# A minibinder against a SWIM-type domain from Paraburkholderia xenovorans

Target, a SWIM-type domain-containing protein: MNGKSDVNTPKKLHLLTESEMNEIMFHVQGSSDEPYEVVFRRQPVGFTASCTCVAGANGQSCKHRINLILGVTTDVVSGNISAIPLIQSWVSGSAYETAAAQLFQAEQEFEQVKKRVAQSRKLVGLALRSGDIT

Starting binder, 92 residues: MAAAAAGGYTPDERRFLRLMEQVIAYRERHPERIPEDESVEEFLRYFAVALRIAAERRGERDEERVRRRIERLLRRLRRRWARVLRRARRRR

A model of the two together, with the target as the first chain:
Amino acid sequence: MNGKSDVNTPKKLHLLTESEMNEIMFHVQGSSDEPYEVVFRRQPVGFTASCTCVAGANGQSCKHRINLILGVTTDVVSGNISAIPLIQSWVSGSAYETAAAQLFQAEQEFEQVKKRVAQSRKLVGLALRSGDIT
Amino acid sequence: MAAAAAGGYTPDERRFLRLMEQVIAYRERHPERIPEDESVEEFLRYFAVALRIAAERRGERDEERVRRRIERLLRRLRRRWARVLRRARRRR
């Protein structure tokens, strides 16, 4: 209407409505043609997340949610990927964060053990090949 | 002691910066995915809110210090994003 002259003044920014403060939907490309709907909802402590994929519908975890929580954006096809830091800010204090942190630590320890096993196998193989026992 | 930060970013700030850099890189590769009506301020709003939530969660009480840290981070991303926008809008 009156946005003629100096009105590169931004439209009134709808910075965050109450709904946008509490719920964000992403579209994530998976194996089907139709992207999955991944919805994050803020809770008083932490958050919840749902996904329309088969695993999510069956109450199981799925990579579509875990990847977003870890900040992996490669499969996100909705235009709101700039909102991912907001859901990351919700992760603190959630039951999921606690479980994910425990899983991450366990996986790190497993990788270290895997490396030691591989190194030990290499050394045994070398010793057997050379015939050197000392 | 050995893990003491050098006075740089907090872990949350580093994480959120990295995420926004990934968003910028994605849009550099897919400029058709950049919304035409999105201002620089709109691009940064979720990042700014995330930083404030993280500061509150850390129990930081000096609101002016928090504000200055957030403004510094926004300025860094604003410069980066403005360059990307200019290149995308000139490219044909």

The site centred on the target's helical stretch from Ile81 to Trp90. Binder helix 1 lay against target Ile81, Pro85 and Gln88, while helix 2 covered Leu86 and Ser89 and reached across to Leu16. All structures and binding outcomes described here came from computer prediction, not measurement.

## The borders of the site

Once R33Q+E42H+A50M was introduced, the binder was predicted to bind far more loosely, and no reliable pose emerged. Binder Arg33 had hydrogen-bonded to the backbone of target Val77, Ala50 had rested on target Pro85, and Glu42 had no steady contact. Glutamine may have fallen short, or methionine may have crowded the proline. The starting sequence remained the working design.

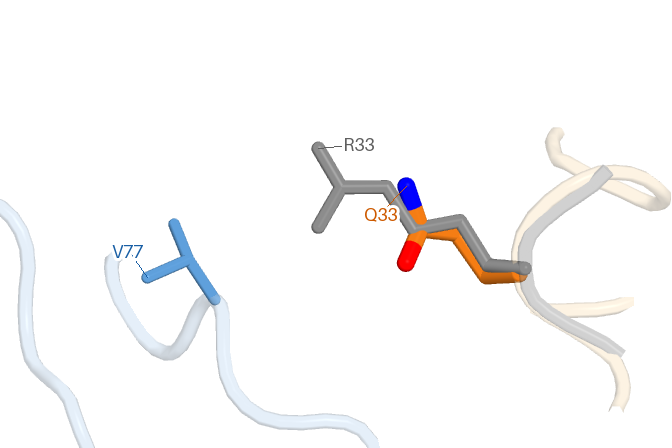
R33Q near target Val77, laid onto the earlier pose, with the old side chain gray, the new one orange and target residues blue. These views use one predicted model apiece and draw its polar contacts as dashes; the text goes by what most predictions agree on, which may be fewer bonds.

Next V23I+A48V was examined, and predicted binding was enhanced. Binder Val23 had touched target Ile81 and Ser82; isoleucine, one carbon larger, met Ile81 and Pro85, plausibly a better nonpolar fit. Position 48 made no steady contact before or after. Binder Tyr26 gained target Thr73 and Thr74, and Arg33 moved its backbone hydrogen bond from target Val77 to Val76. Both changes entered the working design.

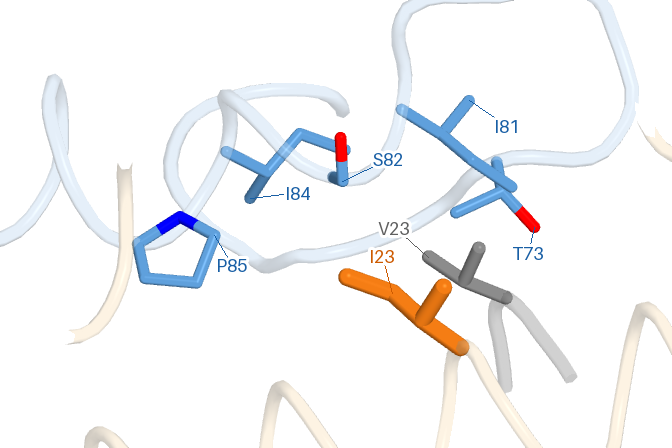
V23I beside target Ile81, Ser82 and Pro85.

With A6P+R45A, computed binding went up. Binder Arg45 had lain against target Leu13 and Leu16, and alanine retained only Leu16. Pro6, like the alanine it replaced, had no steady contact, while binder Arg57 gained packing on target Ser92. Removing a long, charged side chain from beside leucines may have helped, though its effect was not isolated. Both changes were carried forward.

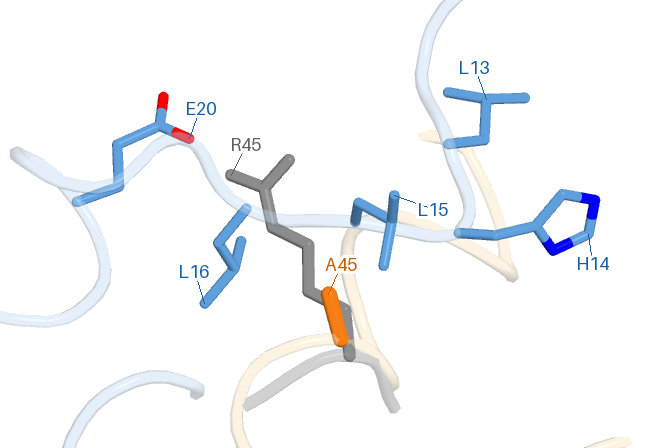
R45A near target Leu13 and Leu16.

## The face around Pro85

The L19I+D37L variant was predicted to bind much more weakly and could not be placed with confidence. Binder Leu19 had sat on target Pro85 and Gln88, whereas Asp37 lay in a loop without steady contact. Either the altered branching at 19 or a nonpolar residue in that loop could have been responsible.

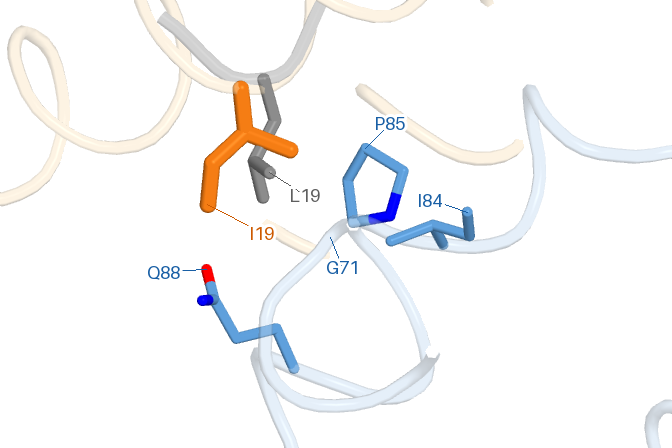
L19I laid onto the earlier pose, with target Gly71, Ile84, Pro85 and Gln88.

When F16M+Y26F+R57Q was examined, modelled binding was greatly diminished. At binder position 16, methionine kept target Pro85 and Ser89 but lost Gln88. Phe26 preserved the tyrosine's contacts. Gln57 only grazed target Ser89 and Ser92, giving up the arginine's hydrogen bond to the Ser92 backbone. These losses apparently outweighed new contacts with target Lys12 and Leu13 elsewhere.

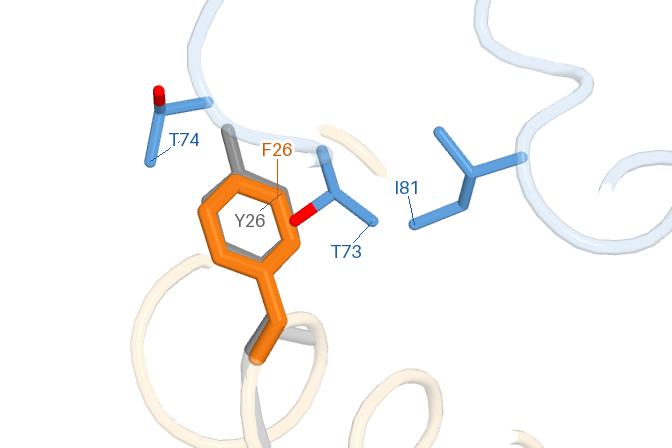
Y26F beside target Thr73, Thr74 and Ile81.

For E38Y+F43T, predicted binding fell steeply, leaving no dependable pose. Binder Phe43 had packed against target Ser82, which Glu38 merely brushed. Threonine probably could not cover what the aromatic ring had covered, although the bulky tyrosine may also have interfered.

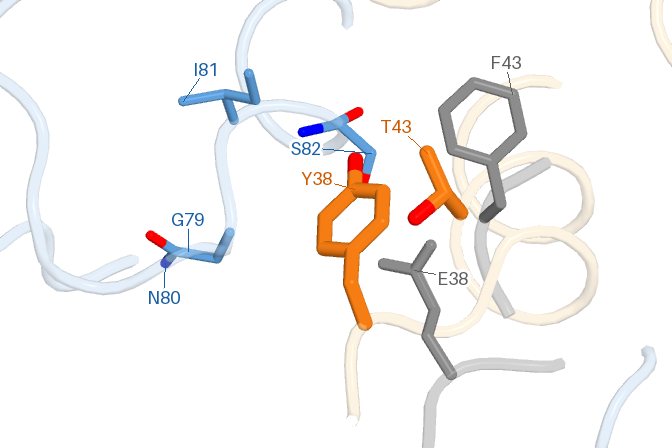
E38Y+F43T laid onto the earlier pose, near target Ile81 and Ser82.

Once F16A+L19W+R57Q was in place, the binder was expected to hold far more loosely, and its position was unresolved. Binder Phe16 and Leu19 had shared target Pro85 and Gln88. Alanine removed a broad ring there, and tryptophan added one that may not have fitted. Arg57, the partner of target Ser92, was also replaced.

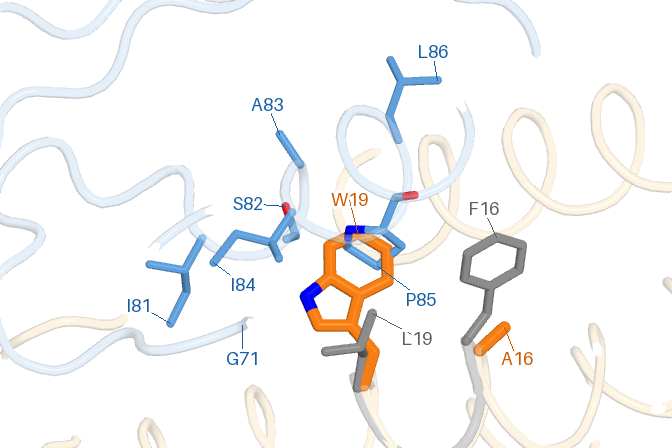
F16A+L19W laid onto the earlier pose, around target Gly71, Ile84 and Pro85.

The variant L19V+Y26Q+W81Y was examined next, and it enhanced predicted binding. Binder Val19 met target Gly71, Ile84 and Pro85, where leucine had met Pro85 and Gln88, suggesting that a compact side chain nestled well there. Gln26 only skimmed target Thr73 and Ile81, so the tyrosine's packing appeared dispensable. Binder position 81 had no steady contact in either form. Although binder Ile23 lost target Pro85 and Arg27 lost its packing on target Ile81, all three changes joined the working design.

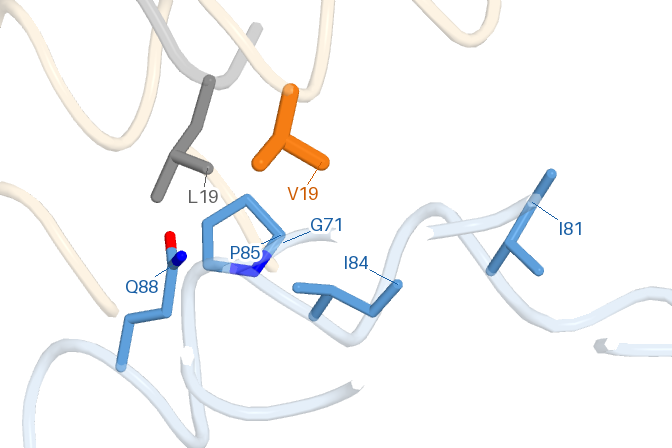
L19V among target Gly71, Ile84, Pro85 and Gln88.

With I23L+E71F, computed binding went sharply down and the pose shifted. Binder Ile23 had packed on target Ile81 and Ser82, but leucine found no steady partner. Phe71 removed a like-charge pairing between binder Glu71 and target Asp6 without making a contact of its own. Shape at 23 may therefore have mattered as much as nonpolar character.

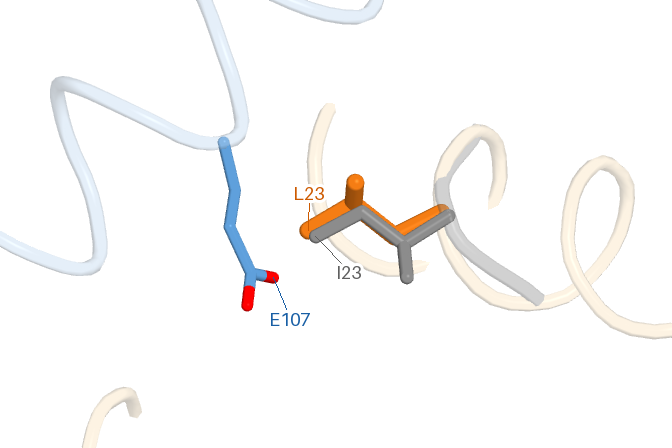
I23L with target Glu107, the old binder laid onto the new pose.

## Helix 2 and the surface beside Leu86

The binder carrying E41L+I53T was predicted to bind far less tightly, with no trustworthy pose. Binder Glu41, though close to the like-charged target Asp6, had packed on Val7 and hydrogen-bonded to its backbone, a bond that a leucine side chain cannot make. Binder Ile53 had covered target Arg42 and Ser89, and threonine offered less nonpolar surface for that role.

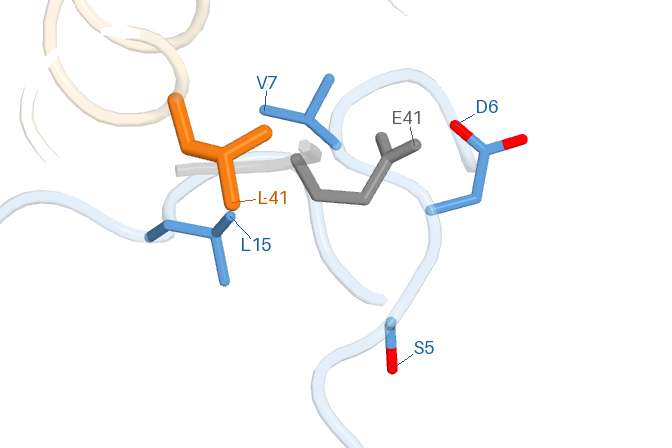
E41L laid onto the earlier pose, near target Asp6 and Val7.

On examination of Y46W+I70S, modelled binding was strongly diminished. Binder Tyr46 had spanned target Leu16, Ile24, Ser82, Ala83 and Leu86. Tryptophan kept these and added Glu20, but the pose moved, and binder Arg27 and Ala45 lost target Gly79 and Leu16, respectively. Ser70 also gave up the isoleucine's contact with target Asn8. The larger ring may have pushed the binder out of register.

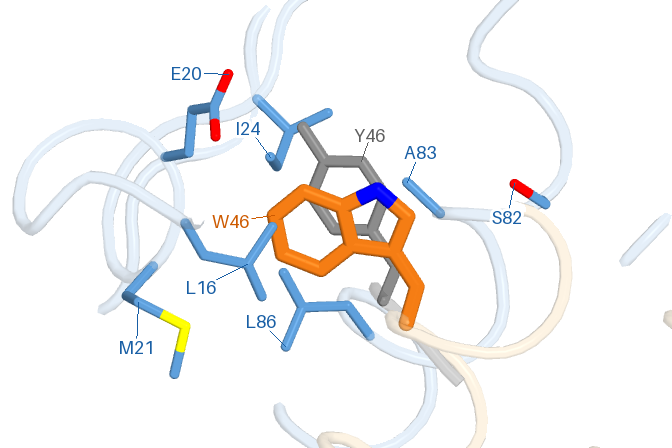
Y46W among target Leu16, Glu20, Ile24, Ser82, Ala83 and Leu86.

For V19R+Y46Q+R78Y, predicted binding dropped greatly and no clear pose remained. The changes put a long, charged side chain where binder Val19 had met target Ile84 and Pro85, replaced the ring at 46 with a polar amide, and removed the salt bridge from binder Arg78 to target Asp6. Any of these could have been costly.

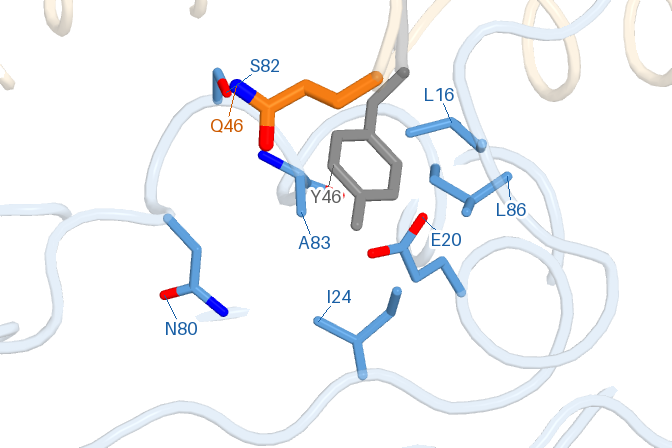
Y46Q laid onto the earlier pose, with target Leu16, Ile24, Ala83 and Leu86.

Once Y46M+I70N was introduced, the binder was modelled as binding far more loosely and in a different pose. Binder Met46 lay on target Leu103, Phe104 and Glu107, away from the tyrosine's site, and Asn70 lacked the isoleucine's contact with target Asn8. A flexible chain perhaps located the binder less well than a flat ring.

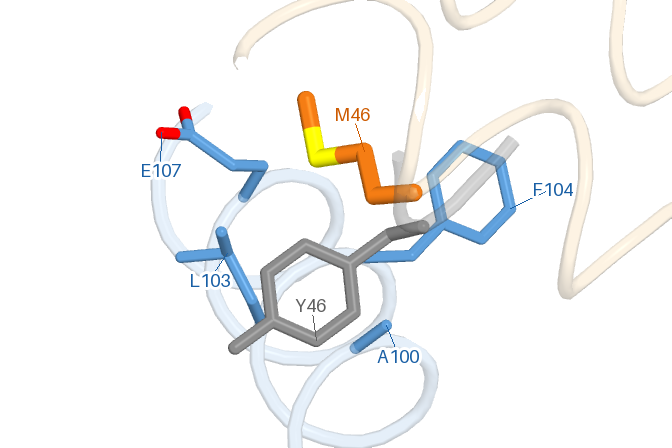
Y46M near target Leu103, Phe104 and Glu107, the old binder laid onto the new pose.

When Q22S+Y46K+A50Q was examined, expected binding was much reduced and the placement was uncertain. Binder Gln22 had only grazed target Gly71 and Thr73. The likelier causes were a charge at 46, facing a largely nonpolar patch, and a longer side chain where binder Ala50 had sat against target Pro85.

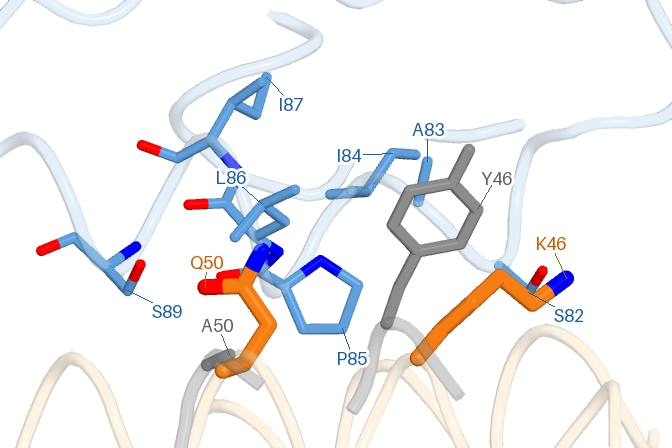
Y46K+A50Q laid onto the earlier pose, beside target Ala83, Pro85 and Leu86.

## The target's N-terminal loop and the flanking contacts

With E41S+L44M, predicted binding went far down. Binder Ser41 lost the glutamate's hydrogen bond and packing with target Val7 and only brushed Lys12 and Leu15. Met44 lost the leucine's light touch on target Val7. The hold on this loop seemed worth more than relief from the like charge of target Asp6.

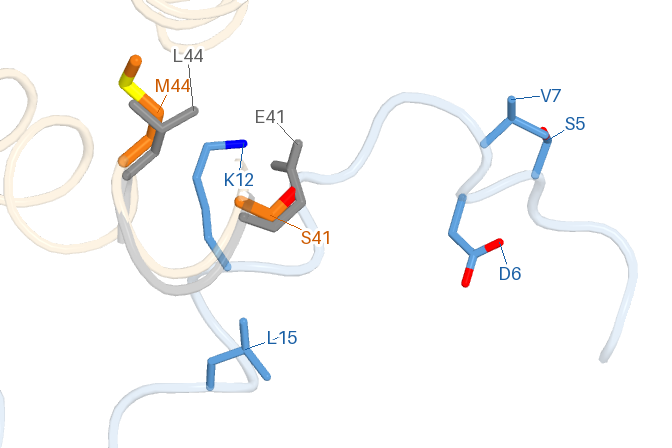
E41S+L44M near target Asp6, Val7, Lys12 and Leu15.

The R15N+V19S+E41V variant was computed to bind more loosely, in a shifted pose. Binder Asn15 scarcely reached target Gln88, on which arginine had packed. Ser19 hydrogen-bonded to that glutamine but surrendered the valine's packing on target Gly71, Ile84 and Pro85, and Val41 made no steady contact. The new hydrogen bond evidently did not compensate.

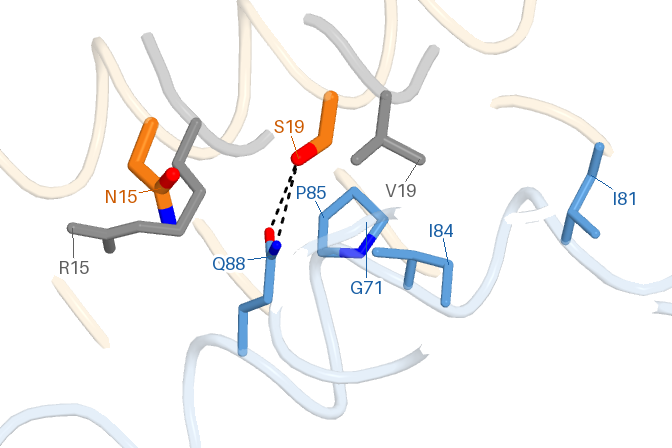
R15N+V19S around target Ile84, Pro85 and Gln88.

When Y46M+V49L was examined, predicted binding was diminished and the pose shifted. Binder Met46 kept target Ala83 and Leu86 but lost Leu16, Ile24 and Ser82. Leu49 met target Met21 and Leu86 just as valine had, while binder Ala45 lost target Leu16. Methionine seemed too slender to bridge the tyrosine's whole patch.

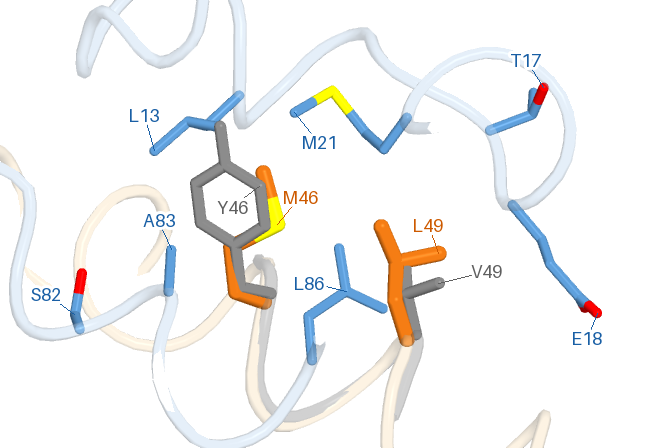
Y46M+V49L with target Met21, Ala83 and Leu86.

## What the target wants

The best design combined A6P+L19V+V23I+Y26Q+R45A+A48V+W81Y. It was predicted to bind far better than the start, with a confidently modelled interface.

Final sequence: MAAAAPGGYTPDERRFLRVMEQIIAQRERHPERIPEDESVEEFLAYFVVALRIAAERRGERDEERVRRRIERLLRRLRRRYARVLRRARRRR

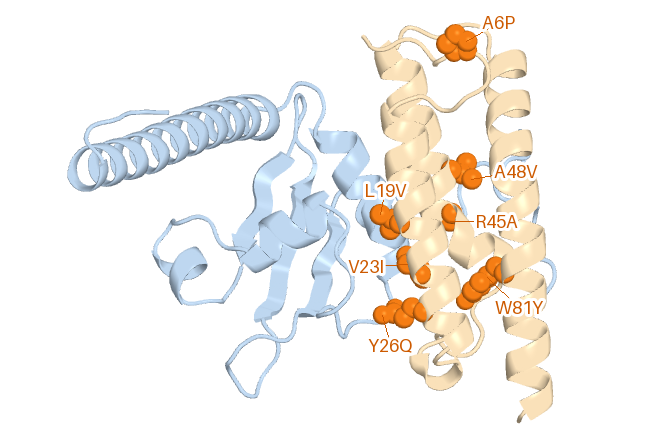
The final complex, with the target pale blue, the binder pale orange and side chains differing from the start as orange spheres.

The predictions favored close, mostly nonpolar cover of the target helix from Ile81 to Ser89. On binder helix 1, this meant an aromatic Phe16 over target Pro85 and Gln88, a compact Val19 against Ile84, and Ile23 against Ile81. On helix 2, it meant Phe43 on target Ser82, a small Ala50 at Pro85, Val49 on Leu86, Ile53 on Ser89, and Tyr46 bridging Leu16, Ile24 and Leu86. At the rim, they favored binder Ala45 beside target Leu16 and long polar side chains: Glu41 bonding to the backbone of target Val7, Arg57 to that of Ser89 and Ser92, and Arg78 pairing with Asp6.

The predictions disfavored every tested variant that replaced binder Tyr46, Glu41, Phe16 or Arg57, enlarged Ala50, or put a bulky or polar residue at 19. Even conservative swaps, such as leucine at 23, appeared in weaker variants. Because changes always came in groups, these preferences remain inferences, best supported where several variants agreed, as at binder positions 41 and 46.